The target is the UPF0310 protein DFP88_102714 from Pseudomonadota, and the sequence used here may represent a single domain of it.

Target sequence: MACWIGIASADHVRGGVAGGFAQLGHGRQDAIRALRRGDWLAYYAPREGMGTGAPVQTFTAIGRVTSDAPYHAAQAMGFHPYRVDVDYVAEARPAAIRPLLEGLDLTRGHKEHWGLLLRGPKRRITPDDMRRIAAAMGVPPGALDRAD

The site considered here combines a short helical stretch, from Asp11 to Gly19, with loops that include Phe21, Gln23, His26, Glu48 to Gly53, and Gln75 to Phe79. The binder is a helical miniprotein of 93 residues.

Starting binder sequence: MSSRERLIEEFKAASEKIGRKVERSGKISKKSLQKLRYAFNDLEMSFLGARPTRRDIERVVRYMNTGLFRRLLAAAGSEKQRLIRVLERLARR

Predicted starting complex, target first:
């Protein structure tokens, strides 16, 4: 089991939650291919919309990957985004990242430039950091210990 | 202006900018094609997360019927009718 932060705008994540899937790097296969069934994914939204939305700097969704491999979704313009299915924790609440910066393995010691650590489609994190994010989102600790 | 209306306008603006580049050069660069695909993906994801109204769909379709947008899609290798069907499908769910 691996733990990941996925980076996408808040409006993008709402689409994934509504559809029960995750899509990273605007649907590129290489952005999502490392995700495996049983992995945990926490979505971090730097902004409400892509490039033009207000800053939100918030973990907006968290869930477990349930598909064995990425699959194609049909989209116009000859583009077929890759997705994985995710069992999102319905009771999770949004949690701002700023109160967590000193406690996360990922960000402690990077006070002035922490945003650079969250560039790109995804970032692997420690299981302890996933537990910290989940706790901030109101997710019970036992939820992360579930098999399959 | 609602955040849905802003997103539709941003899609139109991005597409128009790319479309003018295509008119000048006669082709679409890999970078511009990627930006166009991202802009449409953002709109699709937004519509999936909150069902678009009929008015939202009509605004997008009206823009897609312009000559500028048709030339853009031809350069990108896509068809307008596929885009319309995707948007209509999302509006029905």
């Amino acid at each position: 089991m691996a733990c990941w932060i996925g980076i996408a705008s808040a409006d993008h994540v709402r689409g994934g939650v509504a559809g029960g899937f995750a899509q990273l790097g605007h649907g590129r296969q290489d952005a999502i291919r490392a995700l495996r069934r049983g992995d945990w994914l926490a979505y971090y939204a730097p902004r409400e919309g892509m490039g033009t939305g207000a800053p939100v700097q918030t973990f907006t969704a968290i869930g477990r990957v349930t598909s064995d491999a990425p699959y194609h979704a049909a989209q116009a313009m000859g583009f077929h985004p890759y997705r994985v299915d995710v069992d999102y924790v319905a009771e999770a609440r949004p949690a701002a990242i700023r109160p967590l910066l000193e406690g996360l393995d990922l960000t402690r010691g990077h006070k002035e430039h922490w945003g650079l650590l969250l560039r790109g489609p995804k970032r692997r994190i420690t299981p302890d950091d996933m537990r910290r994010i989940a706790a901030a989102m109101g997710v019970p600790p036992g939820a992360l210990d579930r098999a399959d | 202006m609602s955040s849905r209306e802003r997103l539709i306008e941003e899609f139109k603006a991005a597409s128009e900018k790319i479309g003018r580049k295509v008119e000048r050069s006669g082709k679409i660069s890999k970078k511009s094609l990627q930006k166009l695909r991202y802009a449409f993906n953002d709109l699709e994801m937004s519509f999936l997360g909150a069902r678009p109204t009929r008015r939202d769909i009509e605004r997008v379709v009206r823009y897609m019927n312009t000559g500028l947008f048709r030339r853009l899609l031809a350069a990108a290798g896509s068809e307008k009718q596929r885009l319309i069907r995707v948007l209509e499908r999302l509006a029905r769910r």

All structures and binding effects described here are predictions from computer-generated interfaces, and none has been measured. Each mutant is compared with the baseline, the best design up to that point. The first baseline is the starting design, which cannot be placed on the target with confidence.

The Phe40Val mutant, modelled in complex with the target, appears to be a weaker binder. It exchanges an aromatic ring in the binder's second helix for a small, β-branched side chain that generally suits helices less well. Neither design docks reliably, so no particular contact can be blamed.

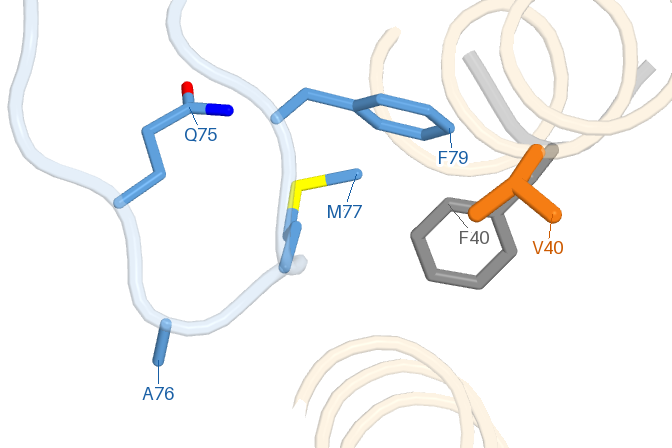
Phe40Val is shown with the old side chain in gray, the new one in orange, and target residues Gln75, Ala76, Met77 and Phe79 in blue. Throughout, dashed lines are the polar contacts of just the one model drawn; the description keeps to bonds found in a majority of the models.

With Tyr38Gln included, the binder is predicted to underperform the baseline. Glutamine can still form hydrogen bonds from the second helix but lacks the broad face of tyrosine. The lost surface may matter, although the binding mode remains unresolved.

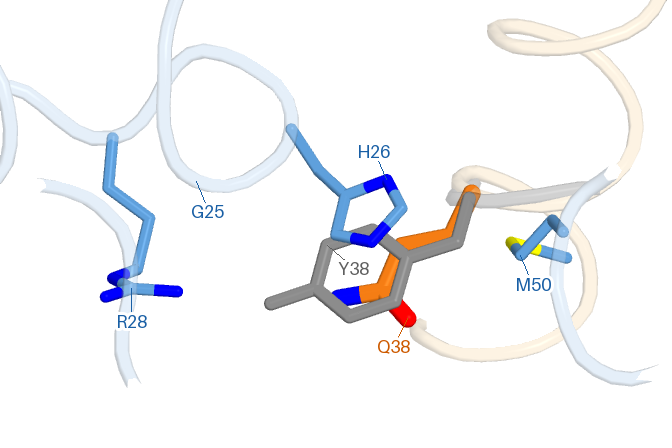
Tyr38Gln is shown with target residues Gly25, His26, Arg28 and Met50.

Under Leu48Tyr, the computed affinity falls. A larger, partly polar ring replaces an aliphatic side chain late in the second helix, and there is no dependable complex from which to read the cause.

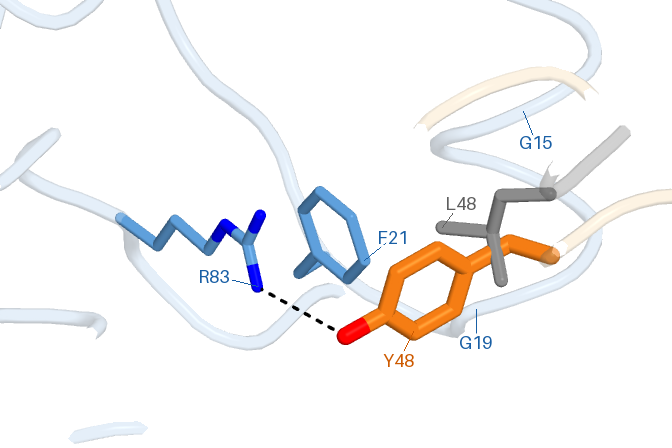
Leu48Tyr is shown with target residues Gly15, Gly19, Phe21 and Arg83.

The Asn41Gln mutant is modelled as a weaker binder. This second-helix position keeps its amide and grows by one methylene group. The extra reach or flexibility may be unwelcome, but the placement is too uncertain to tell.

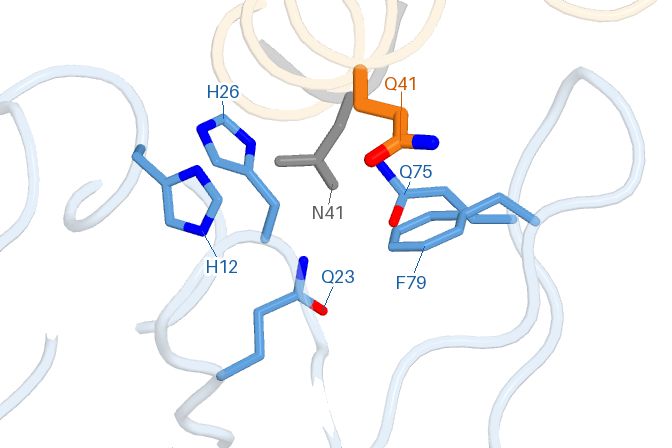
Asn41Gln is shown with target residues His12, Gln23, His26, Gln75 and Phe79.

As long as it carries Ile8Glu, the binder is expected to trail the baseline. No trustworthy contacts are available for either design. One possibility is that a charge in place of a hydrophobic residue of the first helix disturbs the binder's own packing.

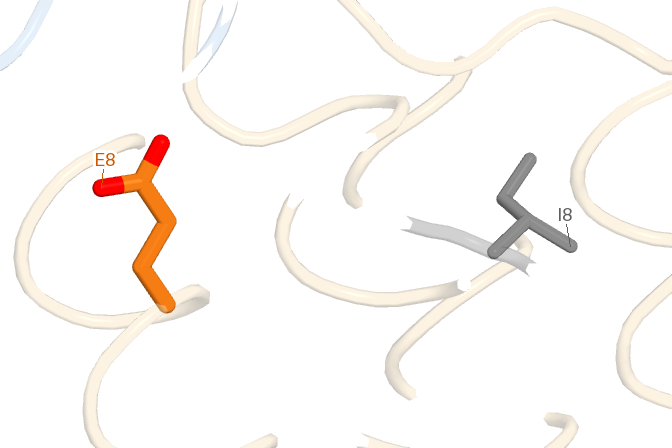
Ile8Glu is shown with the old binder superposed on the new pose and no target residue near enough to draw.

Under Arg37Leu, the predicted affinity moves downward. The second helix loses a long, positively charged hydrogen-bond donor, and the binder still finds no definite orientation that could explain the effect. The starting design remains the baseline.

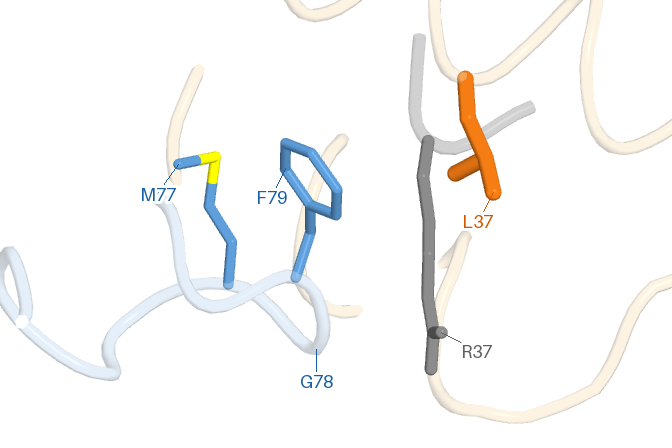
Arg37Leu is shown with target residues Met77, Gly78 and Phe79.

The Leu7Ala mutant, modelled with the target, appears to be a far stronger binder. The complex now has a well-defined arrangement, yet Ala7, in the binder's first helix, makes no consistent contact with the target. The benefit is therefore probably indirect: a small, helix-favoring residue may relieve crowding or let the helices settle into a shape that fits the site. Leu7Ala is carried forward.

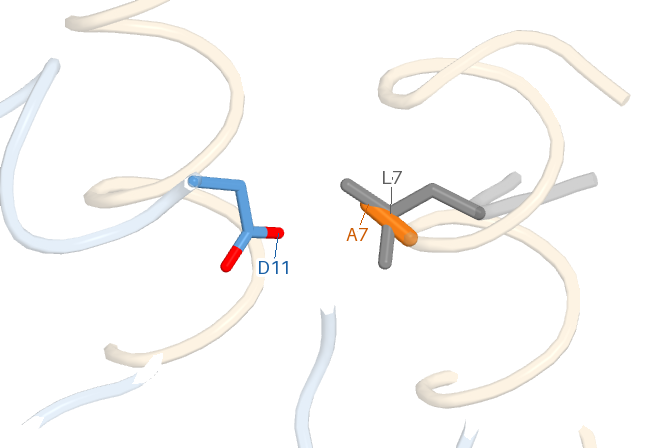
Leu7Ala is shown with target residue Asp11.

With Asp42Thr added, the binder is predicted to fall far below the new baseline. Asp42, in the second helix, rests against target His12, makes a backbone hydrogen bond to it, and also hydrogen-bonds to target His26. Threonine still bonds to and touches His12 and reaches target Met50, but the His26 link disappears, as does the contact of binder Glu10 with Met50. This suggests that engaging both histidines matters.

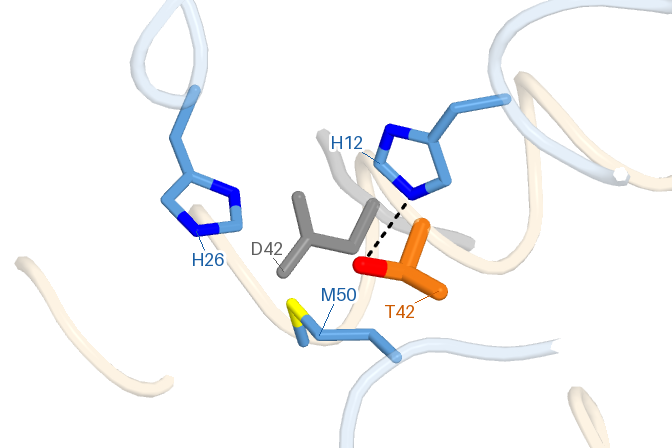
Asp42Thr is shown with target residues His12, His26 and Met50.

Under Phe40Leu, the computed affinity drops sharply. In the baseline, binder Phe40 lies against target Met77, a favorable pairing of an aromatic ring with a sulfur-containing side chain. With leucine the binder can no longer be docked reliably. Together with the valine result, this implies that a smaller aliphatic group cannot stand in for the ring.

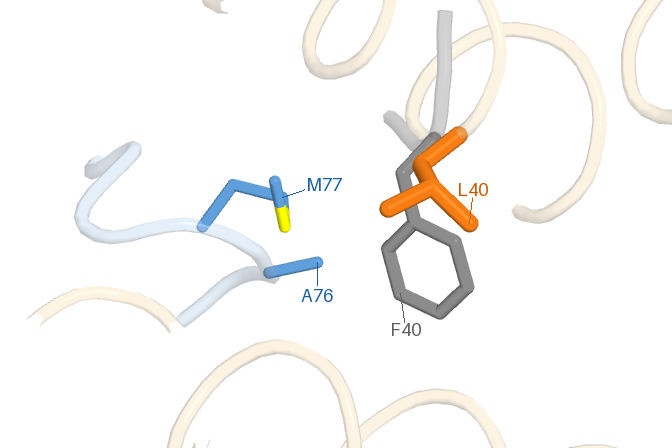
Phe40Leu is shown with target residues Ala76 and Met77.

The Ser78Val mutant, once modelled, seems no different as a binder. Serine in this binder loop only grazes target Met77, whereas valine packs against it. Meanwhile binder Met45 loses contact with target Gly15, and the two changes may offset each other. The mutation is not retained.

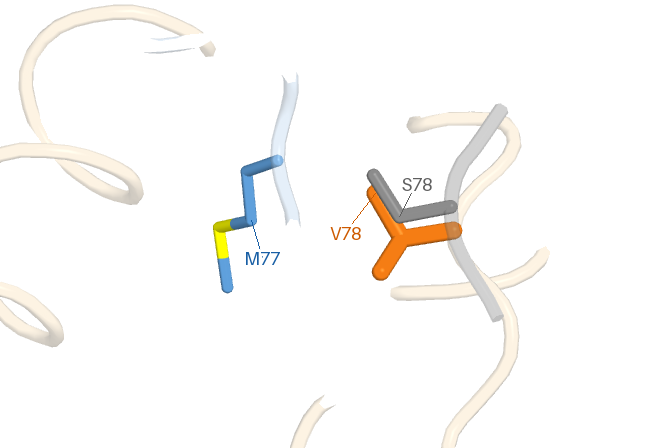
Ser78Val is shown with target residue Met77.

With Leu83Met included, the binder is expected to outbind the baseline. Leucine, in the fifth helix, contacts only target Met77, while methionine reaches Ala76 as well. Its longer, unbranched chain plausibly adapts better to this hydrophobic part of the target loop. The baseline becomes Leu7Ala + Leu83Met.

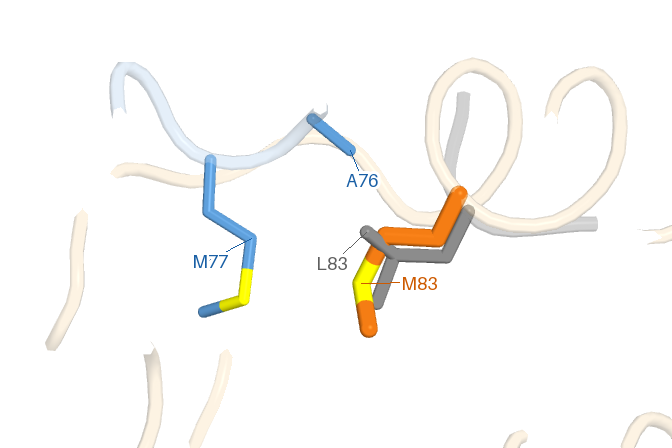
Leu83Met is shown with target residues Ala76 and Met77.

Under Asp42Thr, now applied to this baseline, the predicted affinity again falls steeply. Threonine once more keeps target His12 and gains Met50 at the expense of the His26 hydrogen bond. Nearby, binder Asn41 trades its bond to the His26 backbone for one to target Gln23, while binder Tyr38 and Met45 lose their packing against target Arg28 and Gln23, respectively. The repeated penalty strengthens the inference that the His26 link is important, and aspartate stays.

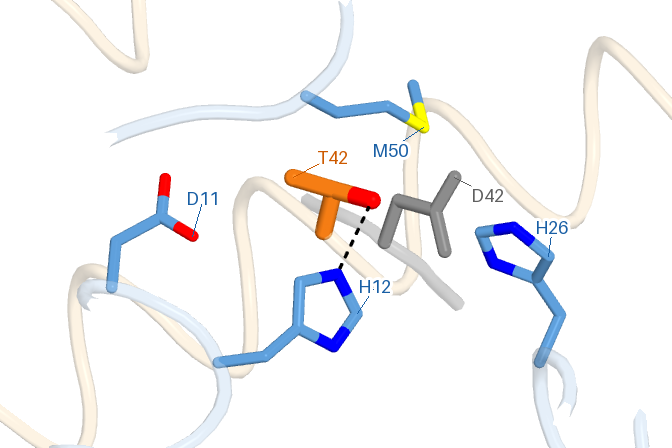
Asp42Thr is shown with target residues Asp11, His12, His26 and Met50.

The Arg37Gln mutant is modelled as binding about as well as the baseline. Glutamine preserves the hydrogen bond to the backbone of target Met77 and the packing against Phe79. Packing against Met77 is lost, while binder Asn41 gains a bond to target Gln23. Since leucine fared worse, albeit in the starting design, a hydrogen-bond donor may matter more here than a charge. Arginine is kept.

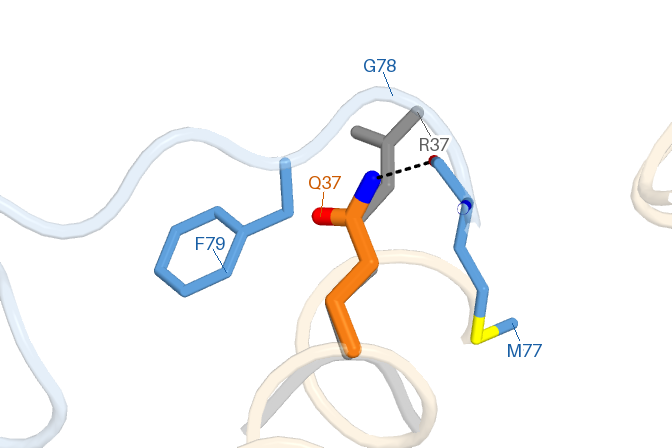
Arg37Gln is shown with target residues Met77, Gly78 and Phe79.

With Asn41Ser in place, the binder is predicted to outperform the baseline. Asparagine bonds to the backbone of target His26, whereas serine bonds to target Gln75, and both touch Phe79. Binder Glu44 now packs against Gln75 and bonds to the backbone of target Ala76, and binder Asp42 exchanges its backbone bond to His12 for a side-chain bond. Binder Tyr38 and Phe40 give up contacts with target Arg28 and Met77, respectively. A shorter side chain may let the helix seat better against the Gln75 loop, consistent with the earlier cost of glutamine. Asn41Ser joins the baseline.

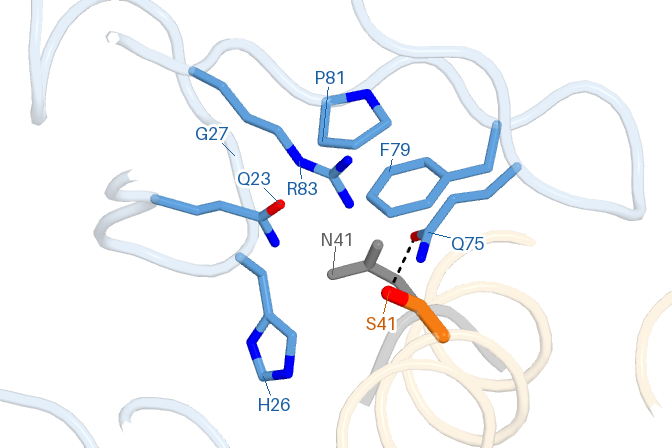
Asn41Ser is shown with target residues including Gln23, His26, Gln75 and Phe79.

Under Asp42Leu, the computed affinity moves far downward. Leucine touches target His12 and Met50 and makes a backbone bond to His12, but its side chain cannot replace the aspartate's bonds to His12 and His26. Elsewhere, binder Leu36, Arg37 and Phe40 lose contact with target Met77, Phe79 and Ala76, respectively. New contacts from binder Phe40 and Glu79 to Met77, and a bond from binder Ser46 to His12, apparently do not compensate. As with threonine, added packing seems a poor exchange for the polar bridge, and the baseline is unchanged.

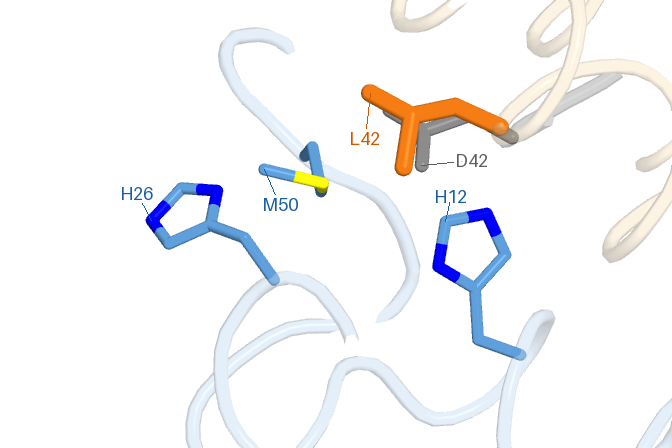
Asp42Leu is shown with target residues His12, His26 and Met50.

The Ser46His mutant, modelled in the complex, appears to be a far weaker binder. Serine, in the second helix, only brushes target Asp11, and with histidine the binding mode becomes uncertain. There may be too little room for an imidazole ring, although no contacts are available to confirm this. Serine is retained.

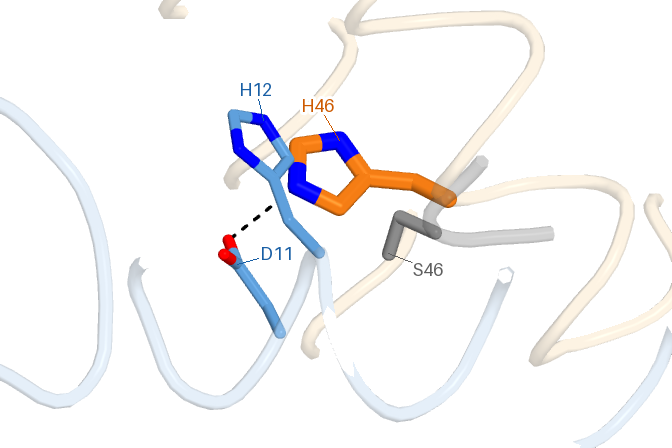
Ser46His is shown with target residues Asp11 and His12.

The highest-ranked design of the series is Leu7Ala + Asn41Ser + Leu83Met. It is predicted to bind far better than the starting design, through an interface that is modelled with confidence.

Final binder sequence: MSSRERAIEEFKAASEKIGRKVERSGKISKKSLQKLRYAFSDLEMSFLGARPTRRDIERVVRYMNTGLFRRLLAAAGSEKQRMIRVLERLARR

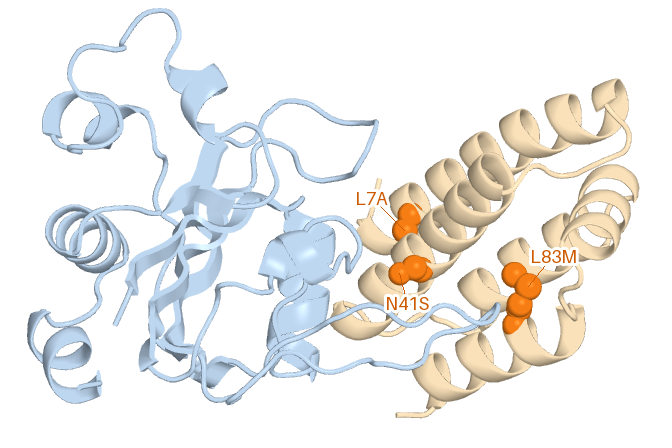
The whole final complex is shown with the target in pale blue, the binder in pale orange, and the side chains that differ from the start as orange spheres.

Against this target, the predictions favor an interface carried mainly by the binder's second helix, with a polar center. Asp42 bridges target His12 and His26, a small polar residue at binder position 41 bonds to target Gln75, and binder Glu44 engages Gln75 and the Ala76 backbone. Binder position 37 appears to need a long hydrogen-bond donor, arginine or glutamine, for the backbone of target Met77.

Around this center, the models favor hydrophobic and aromatic side chains. Binder Tyr38 lies against target His26 and Phe79, binder Phe40 against target Ala76, and binder Met45 and Leu48 over target Gly15 and Phe21. Binder Leu36, Ser78 and Met83 meet target Met77, with methionine preferred to leucine at position 83. Alanine is strongly preferred to leucine at binder position 7, despite having no lasting target contact. The predictions argue most strongly against threonine or leucine at position 42, loss of the ring at 40, and histidine at 46. On less certain structural grounds, they also disfavor glutamate at position 8, leucine at 37, glutamine at 38 or 41, and tyrosine at 48.